Interviewer: A tyrosine stands out in the last helix of the target, a nucleotidyltransferase family protein from Dasania. What surrounds it?

The target sequence is MATNIAAIILAAGQSTRMGAQNKLLLPLDHAPLIMRVVNAAAQAQLQTIIVVTGHEADAVAQATQGLAVRCVHNPDFASGMASSLRCGLQTLVGNNHAFDGAIILLGDMPLISGTDITKLLTAFNSHDQIVAPYYQGRRGNPVLWGRDYFAEIEQLSGDSGAKVLLSRHAHNIIKVPVDHSGIFADIDSPEAYAELTL

The starting design, an 83-residue minibinder, is MKHHPYSRAEYKALVSAYADLLEDADMAKYELKLAVKAAGGREGSPAARRLNRLLTRIAKFGKRQYRYYRRELDDYDRDHGLQ

The two are predicted to dock like this:
Amino acid sequence: MATNIAAIILAAGQSTRMGAQNKLLLPLDHAPLIMRVVNAAAQAQLQTIIVVTGHEADAVAQATQGLAVRCVHNPDFASGMASSLRCGLQTLVGNNHAFDGAIILLGDMPLISGTDITKLLTAFNSHDQIVAPYYQGRRGNPVLWGRDYFAEIEQLSGDSGAKVLLSRHAHNIIKVPVDHSGIFADIDSPEAYAELTL
Amino acid sequence: MKHHPYSRAEYKALVSAYADLLEDADMAKYELKLAVKAAGGREGSPAARRLNRLLTRIAKFGKRQYRYYRRELDDYDRDHGLQ
């Protein structure tokens, strides 16, 4: 079956008492870190790429210039990841049958490749499926959600994101083996960033 | 006394300090690049170029020191059976 999948890149960041530096903007190989994630989606030939922004939205939007992406600002970004996921998904549902699913990418996971994304897309066959990468028995990111799950995603709240839904629908998850731990690797500390620069 | 001049906690503090230095310098370089672009320049003023050179030296120093103390901490852990 022909499939039309959108990429939703969660790039809203988080607030702090002093205004956190947006780690997605840290340079990696002469470009902002988030561009690794944007380029991976583009390399997988996804035609619709949505970047959900929050903290420092203008700087993140500027960093993604040069590719055909659609930036959407989530004004509720401080309420948690569920609000950003909902924000990105709402840009798709206005077209009711335009998309068969959405792949959710985390902007702070720069080790995900276009090849990884392509493997997930190839395994997706139906609107009622969830596709996730596995390495050494562990599920990672990104996760591809068939459109039958969009209504449930829109009802999420809090910081856990879609984790509850993955547990609830574990029987519908298509497991795609990958050969690296990059599907677990978010950049959440100066040490994690320093390691990438080595 | 003989093989490792610092405690494990001191090695970890050095690793963290130089990781912070590298991150801060790299972020400042990116922010400087954005400020120069917003002012309509590709290269920026002489002052902006000097600041960029300074930040580059700081980032290189932080990266070298991080790599060194990361390795020292790994050696410490190996020598003490902590890996």
């Amino acid at each position: 079956m022909a499939t039309n999948i959108a990429a939703i890149i969660l790039a809203a960041g988080q607030s702090t008492r002093m205004g956190a530096q947006n780690k997605l903007l840290l340079p990696l190989d002469h470009a902002p870190l988030i561009m690794r994630v944007v380029n991976a989606a583009a390399q997988a030939q996804l035609q619709t790429i949505i970047v959900v922004t929050g903290h420092e939205a203008d700087a993140v939007a500027q960093a993604t210039q040069g590719l055909a992406v659609r930036c959407v600002h989530n004004p509720d970004f401080a309420s948690g990841m569920a609000s950003s996921l909902r924000c990105g998904l709402q840009t798709l549902v206005g077209n009711n049958h335009a998309f068969d699913g959405a792949i959710i990418l985390l902007g702070d996971m720069p080790l995900i490749s276009g090849t990884d994304i392509t493997k997930l897309l190839t395994a997706f066959n139906s609107h009622d499926q969830i596709v996730a990468p596995y390495y050494q028995g562990r599920r990672g990111n990104p996760v591809l959600w068939g459109r039958d799950y969009f209504a449930e995603i829109e009802q999420l709240s809090g910081d856990s994101g879609a984790k509850v839904l993955l547990s609830r629908h574990a029987h519908n998850i298509i497991k795609v083996p990958v050969d690296h731990s990059g599907i677990f690797a978010d950049i959440d500390s100066p040490e994690a960033y320093a390691e990438l620069t080595l | 006394m003989k093989h490792h001049p610092y405690s494990r906690a001191e090695y970890k503090a050095l690793v963290s300090a130089y990781a912070d230095l590298l991150e801060d310098a790299d972020m400042a370089k990116y922010e400087l690049k954005l400020a120069v672009k917003a002012a309509g320049g590709r290269e920026g003023s002489p002052a902006a170029r000097r600041l960029n050179r300074l930040l580059t030296r700081i980032a290189k120093f932080g990266k070298r020191q991080y790599r060194y103390y990361r390795r020292e901490l790994d050696d410490y852990d190996r020598d003490h059976g902590l890996q």

Designer: That is Y193, in a helical stretch with P190, E191, A194 and T197, followed by L198. Nearby target loops supply Q21, L26, P27 and H30. Two binder helices lie across this surface. All structures and binding outcomes here are computed, and none has experimental support.

Interviewer: Each round alters the parent, the best design so far. What about V15R/L22T/E23Q/K63N?

Designer: V15 grazes the target's E191, and L22 rests on A194 and T197. E23 forms a salt bridge with the target's K23 and lies against L26, P190 and Y193. K63 touches T197 and L198 and hydrogen-bonds to the T197 backbone. The set is predicted to be neutral, so the parent stays. Q23 hydrogen-bonds to the target's M18 backbone, N63 to A194 and T197, and the binder's R70 pairs with E195. But T22 hardly reaches T197, and the binder's Y66 and R67 leave L198. Polar gains may offset lost packing.

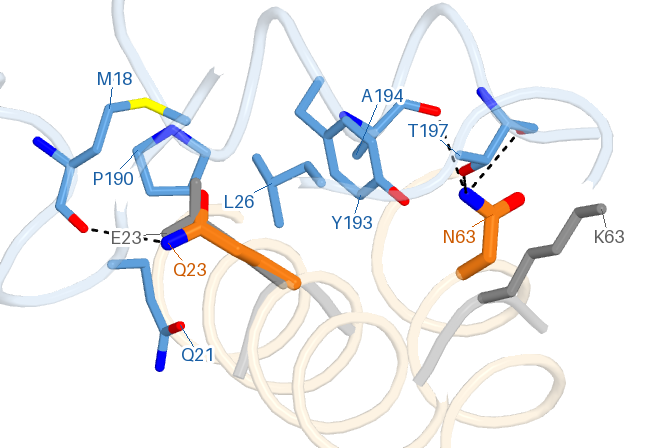
E23Q and K63N near target M18, Y193 and T197, with old side chains gray, new ones orange and target residues blue. Only one of the repeated predictions is pictured each time, with dashes for its possible hydrogen bonds; only those that persist from model to model count as bonds in the text.

Interviewer: And K63Y by itself?

Designer: It replaces the lysine on the target's T197 and L198. Predicted affinity falls sharply, and no reliable pose emerges. Perhaps a rigid ring cannot stand in for that flexible hydrogen-bond donor in this parent's arrangement.

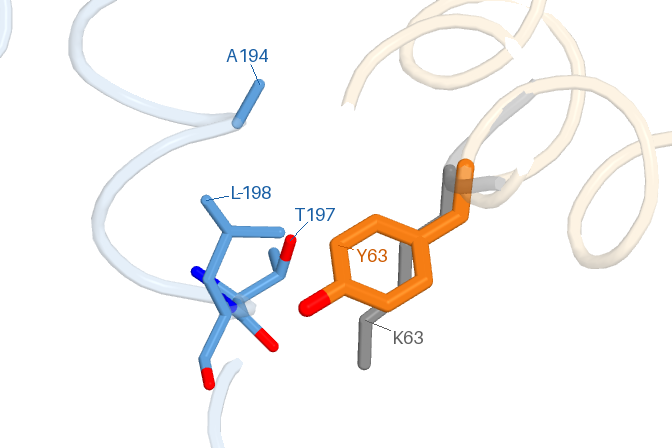
K63Y overlaid on the parent's pose, beside target A194, T197 and L198.

Interviewer: How does L22E/M27I/K63E/Y66W fare?

Designer: Besides L22 and K63, this alters M27, which lies on the target's Q21, L25 and L26, and Y66, which covers E191, A194, E195 and L198 and hydrogen-bonds to E195. Computed binding goes down steeply, leaving no trustworthy placement. Two new carboxylates near an acidic helix could be repelled, though no single substitution can be blamed.

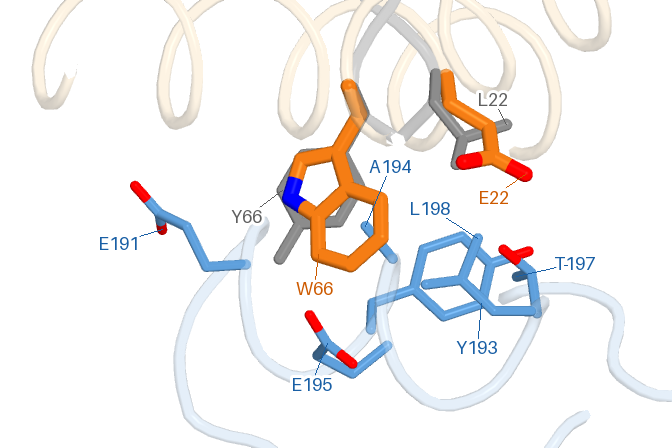
Y66W and L22E superimposed on the parent's pose, near target E191, A194 and E195.

Interviewer: What does E23I do?

Designer: It removes the glutamate that pairs with the target's K23 and sits against L26, P190 and Y193. The modelled interface improves, and this becomes the parent. I23 keeps those three packing partners and adds Q21, while the binder's L22 now reaches Y193. The pocket is largely nonpolar, so burying a hydrocarbon side chain instead of a charge probably outweighs the salt bridge.

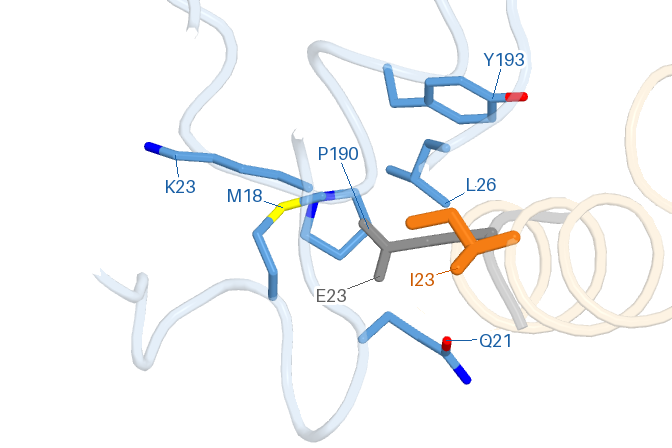
E23I among target Q21, K23, L26, P190 and Y193.

Interviewer: What happens with A19Y/L22V/I23V/D24S?

Designer: A19 sits against the target's P190 and E191, L22 and I23 flank Y193, and D24 brushes Q21. Predicted binding is much weaker, with no dependable pose, and the parent stands. Tyrosine may crowd the space an alanine fills, while the valines may leave gaps.

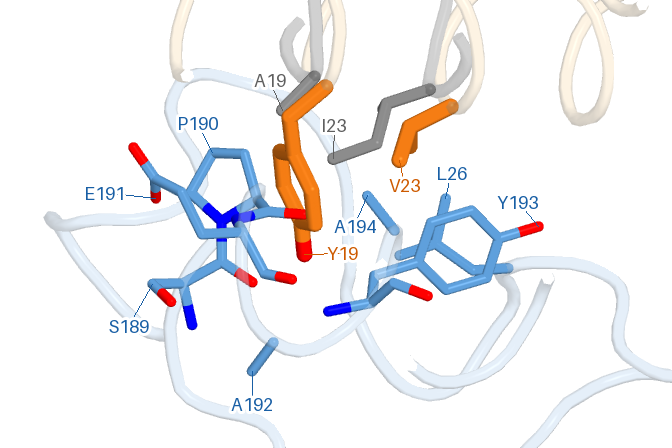
I23V and A19Y laid onto the parent's pose, near target L26, P190, E191 and Y193.

Interviewer: And L22F alone?

Designer: The leucine nestles against the target's Y193, A194 and T197. The substitution is predicted to be strongly deleterious, and the binder's position becomes uncertain. With the neighboring residues as they are, the ring may lack room.

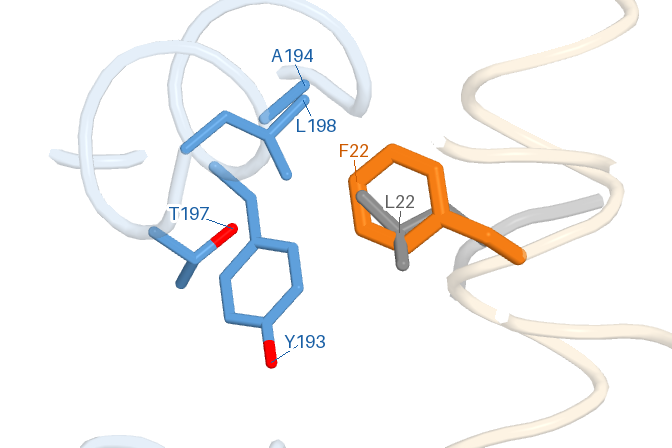
L22F beside target Y193, A194, T197 and L198.

Interviewer: What about L22A/I23V/D26Y/Y66A?

Designer: L22 and I23 pack around the target's Y193, D26 hydrogen-bonds to it and touches P27, and Y66 hydrogen-bonds to E191 and E195. The modelled interface deteriorates badly, and no convincing pose remains. Three contact residues shrink at once, which plausibly strips away too much packing.

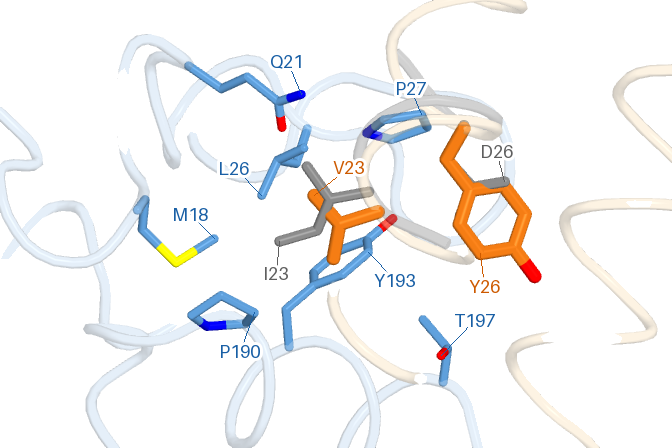
I23V and D26Y near target L26, P27, P190 and Y193.

Interviewer: Where does K33Y lead?

Designer: K33 only skims the target's H30. Predicted affinity is essentially unchanged, and the substitution is not kept. The tyrosine finds no lasting contact, so in this pose it seems too peripheral to matter.

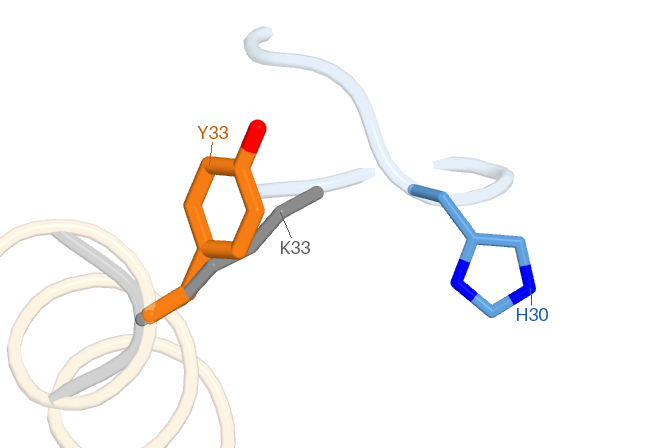
K33Y with target H30.

Interviewer: How about L22F/D24A/M27F/K60R?

Designer: L22 lies on the target's last helix and M27 on its Q21, L25 and L26. D24 grazes Q21, and K60 has no stable partner. Computed binding goes far down, without a credible pose. L22F already does that alone in this parent, so we learn little about the other three.

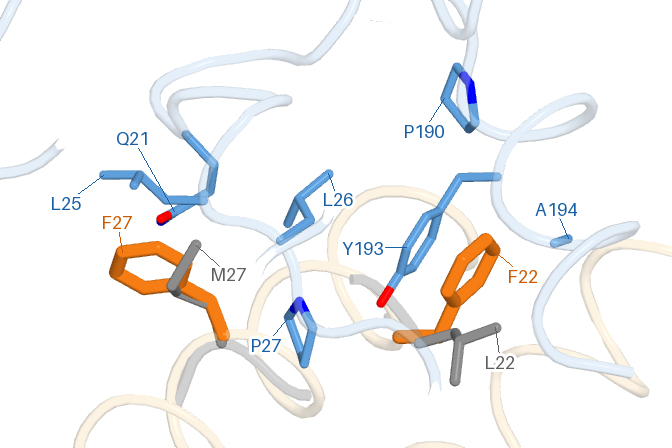
M27F and L22F near target Q21, L25, L26 and Y193.

Interviewer: And L22F/D26M/K33Y/K63Y?

Designer: L22 contacts the target's Y193, A194 and T197, D26 hydrogen-bonds to Y193, K33 skims H30, and K63 holds T197 and L198. Predicted affinity rises greatly, giving a new parent.

The binder shifts. On the target, F22 now covers P190, Y193, A194 and L198, M26 lies on Y193 and T197, Y63 on E191, A194 and L198, and Y33 on H30. The binder's Y30 gains H30 and A31, and Y66 gains P190. In exchange, S16 loses its hydrogen bond to E191, and A19 and I23 leave P190.

Interviewer: How does that square with the single substitutions?

Designer: L22F and K63Y are each deleterious alone in the predictions, and K33Y is neutral, so the effects appear interdependent. Replacing the D26 hydrogen bond with flexible methionine might let the binder slide to where both rings fit. D26M is not tested alone, however, so the credit belongs to the set.

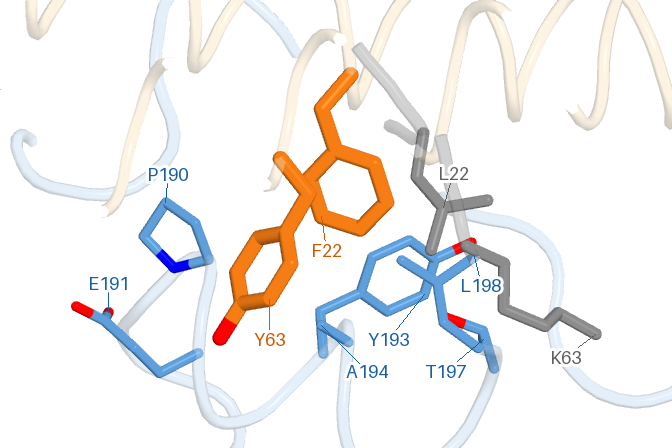
L22F and K63Y with target P190, E191, Y193, A194 and L198.

Interviewer: What does L82H do?

Designer: L82 sits in the binder's tail, with no persistent target contact. Computed binding holds level, and the parent stays. Histidine finds no partner either, which likely explains the indifference.

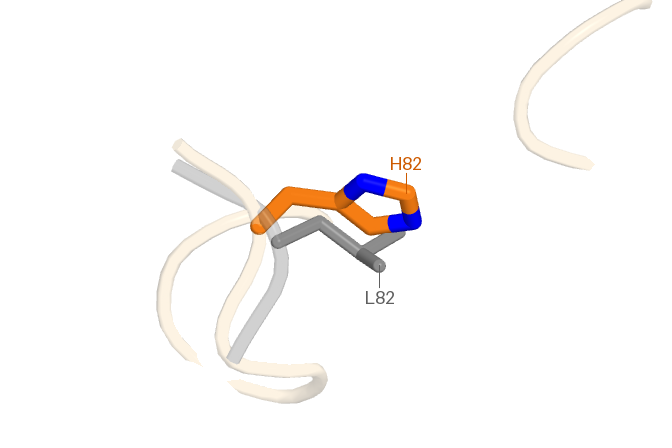
L82H, with no target residue close enough to draw.

Interviewer: And K60R?

Designer: K60 now just reaches the target's L198. The substitution is predicted to be neutral and is not carried forward. Arginine does settle against L198, but this extra contact at the rim apparently adds little.

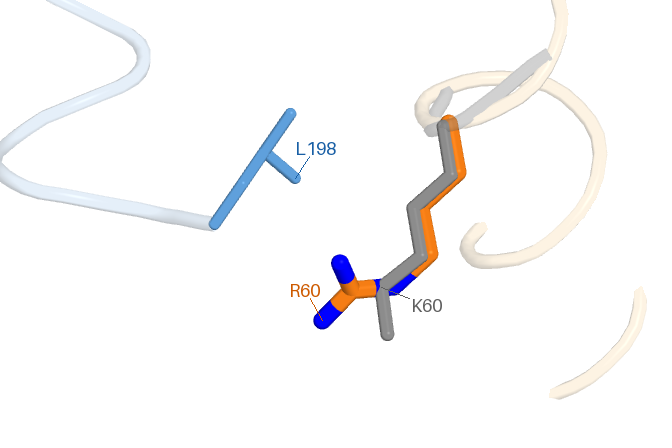
K60R beside target L198.

Interviewer: What follows from D20K/F22L/D24H/Y30I?

Designer: D20 brushes the target's G19 and A20, F22 covers its last helix, D24 hydrogen-bonds to Q21, and Y30 lies on P27, H30 and A31. Predicted binding is far weaker, with no reliable placement. Leucine serves at position 22 in the earlier pose, but the shifted one may need the ring. The changes at binder positions 20, 24 and 30 could matter as much.

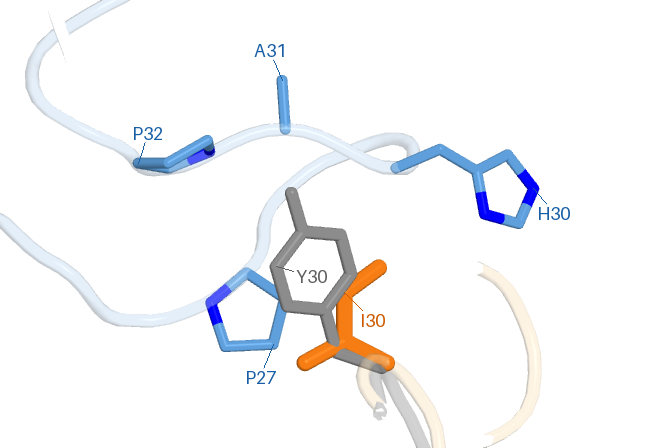
Y30I overlaid on the parent's pose, near target P27, H30, A31 and P32.

Interviewer: How does I23T/M27A/K60N/Y63V turn out?

Designer: I23 and M27 share the target's Q21 and L26, with I23 also on Y193. K60 grazes L198, and Y63 spans E191, A194 and L198. The modelled interface deteriorates markedly, so the parent is retained. T23 loses Y193, A27 loses L26, V63 scarcely reaches A194 and L198, and N60 still only grazes L198. The binder's Y66 also lets go of E191. A new hydrogen bond from its D20 to the target's A20 backbone seems poor compensation for so much lost packing.

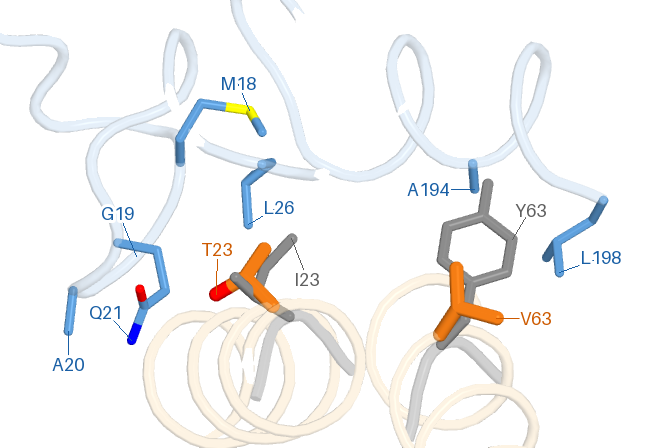
I23T and Y63V near target Q21, L26, A194 and L198.

Interviewer: What about F22W/M27F/K60V/R70K?

Designer: F22 sits among the target's P190, Y193, A194 and L198, and M27 against Q21 and L26. K60 and R70 lightly touch L198 and E191, respectively. Predicted affinity falls a long way, and the pose is unresolved. Bulkier rings may overfill two occupied spots, though neither is isolated here.

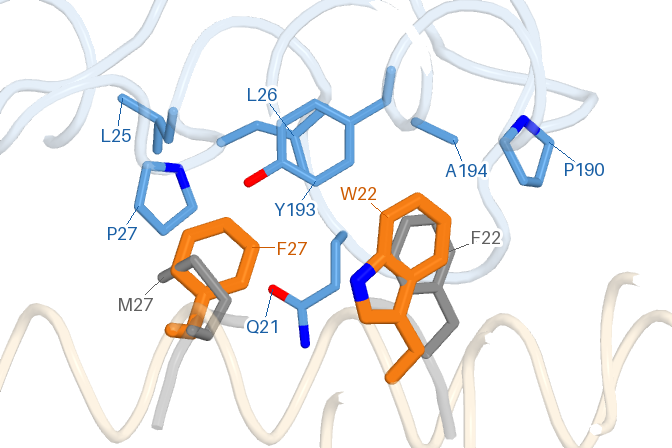
F22W and M27F superimposed on the parent's pose, near target Q21, L26, P190 and Y193.

Interviewer: And Y33N?

Designer: Y33 rests against the target's H30. Computed binding goes down, and the tyrosine stays. Asparagine barely reaches the histidine, which suggests that the ring contact contributes in the shifted pose, even though K33Y makes no difference in the earlier one.

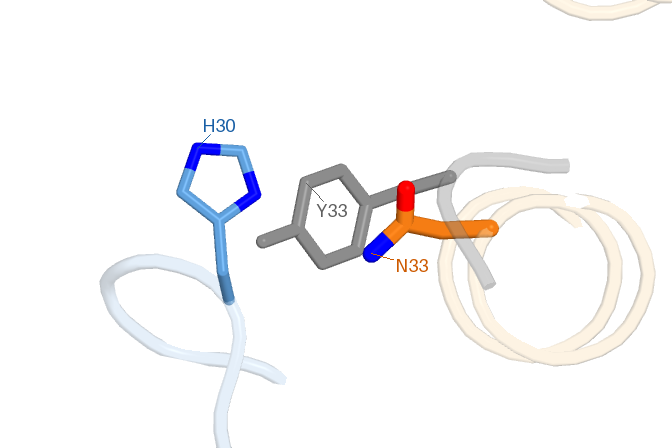
Y33N beside target H30.

Interviewer: Which design comes out best overall?

Designer: The one carrying L22F/E23I/D26M/K33Y/K63Y. Its predicted binding is far stronger than the starting design's, and its interface is modelled with confidence.

Its sequence is MKHHPYSRAEYKALVSAYADLFIDAMMAKYELYLAVKAAGGREGSPAARRLNRLLTRIAKFGYRQYRYYRRELDDYDRDHGLQ

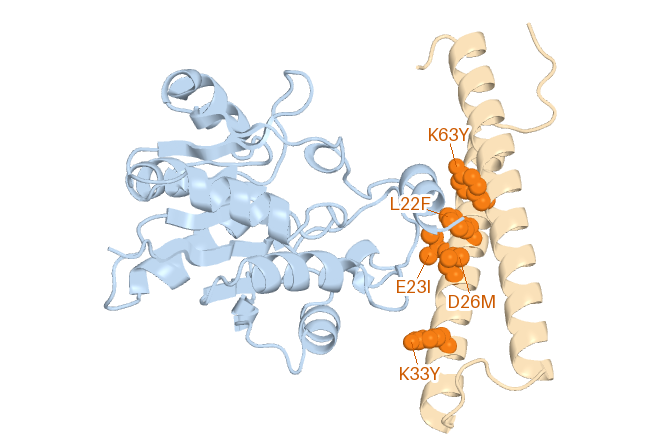
The final complex, with the target pale blue, the binder pale orange and side chains that differ from the start as orange spheres.

Interviewer: So what does this target want from a binder?

Designer: The predictions favor nonpolar packing around the target's Y193, from phenylalanine at binder position 22, isoleucine at 23 and methionine at 26. Tyrosines at 63 and 66 cover the stretch from P190 to L198, with Y66 hydrogen-bonding to E191. On the target's loop side, the binder's M27 lies on Q21 and L26, D24 hydrogen-bonds to Q21, and tyrosines at 30 and 33 meet H30. Arginine at 60 and histidine at 82 make little difference.

The predictions disfavor a glutamate at 23, asparagine at 33, and sets that shrink several contact residues. Added acids beside the target's last helix and extra bulk at 27 also look risky, though both are seen only in combinations. The rings at 22 and 63 are favored together, alongside M26 and Y33, and either one introduced alone is predicted to be deleterious.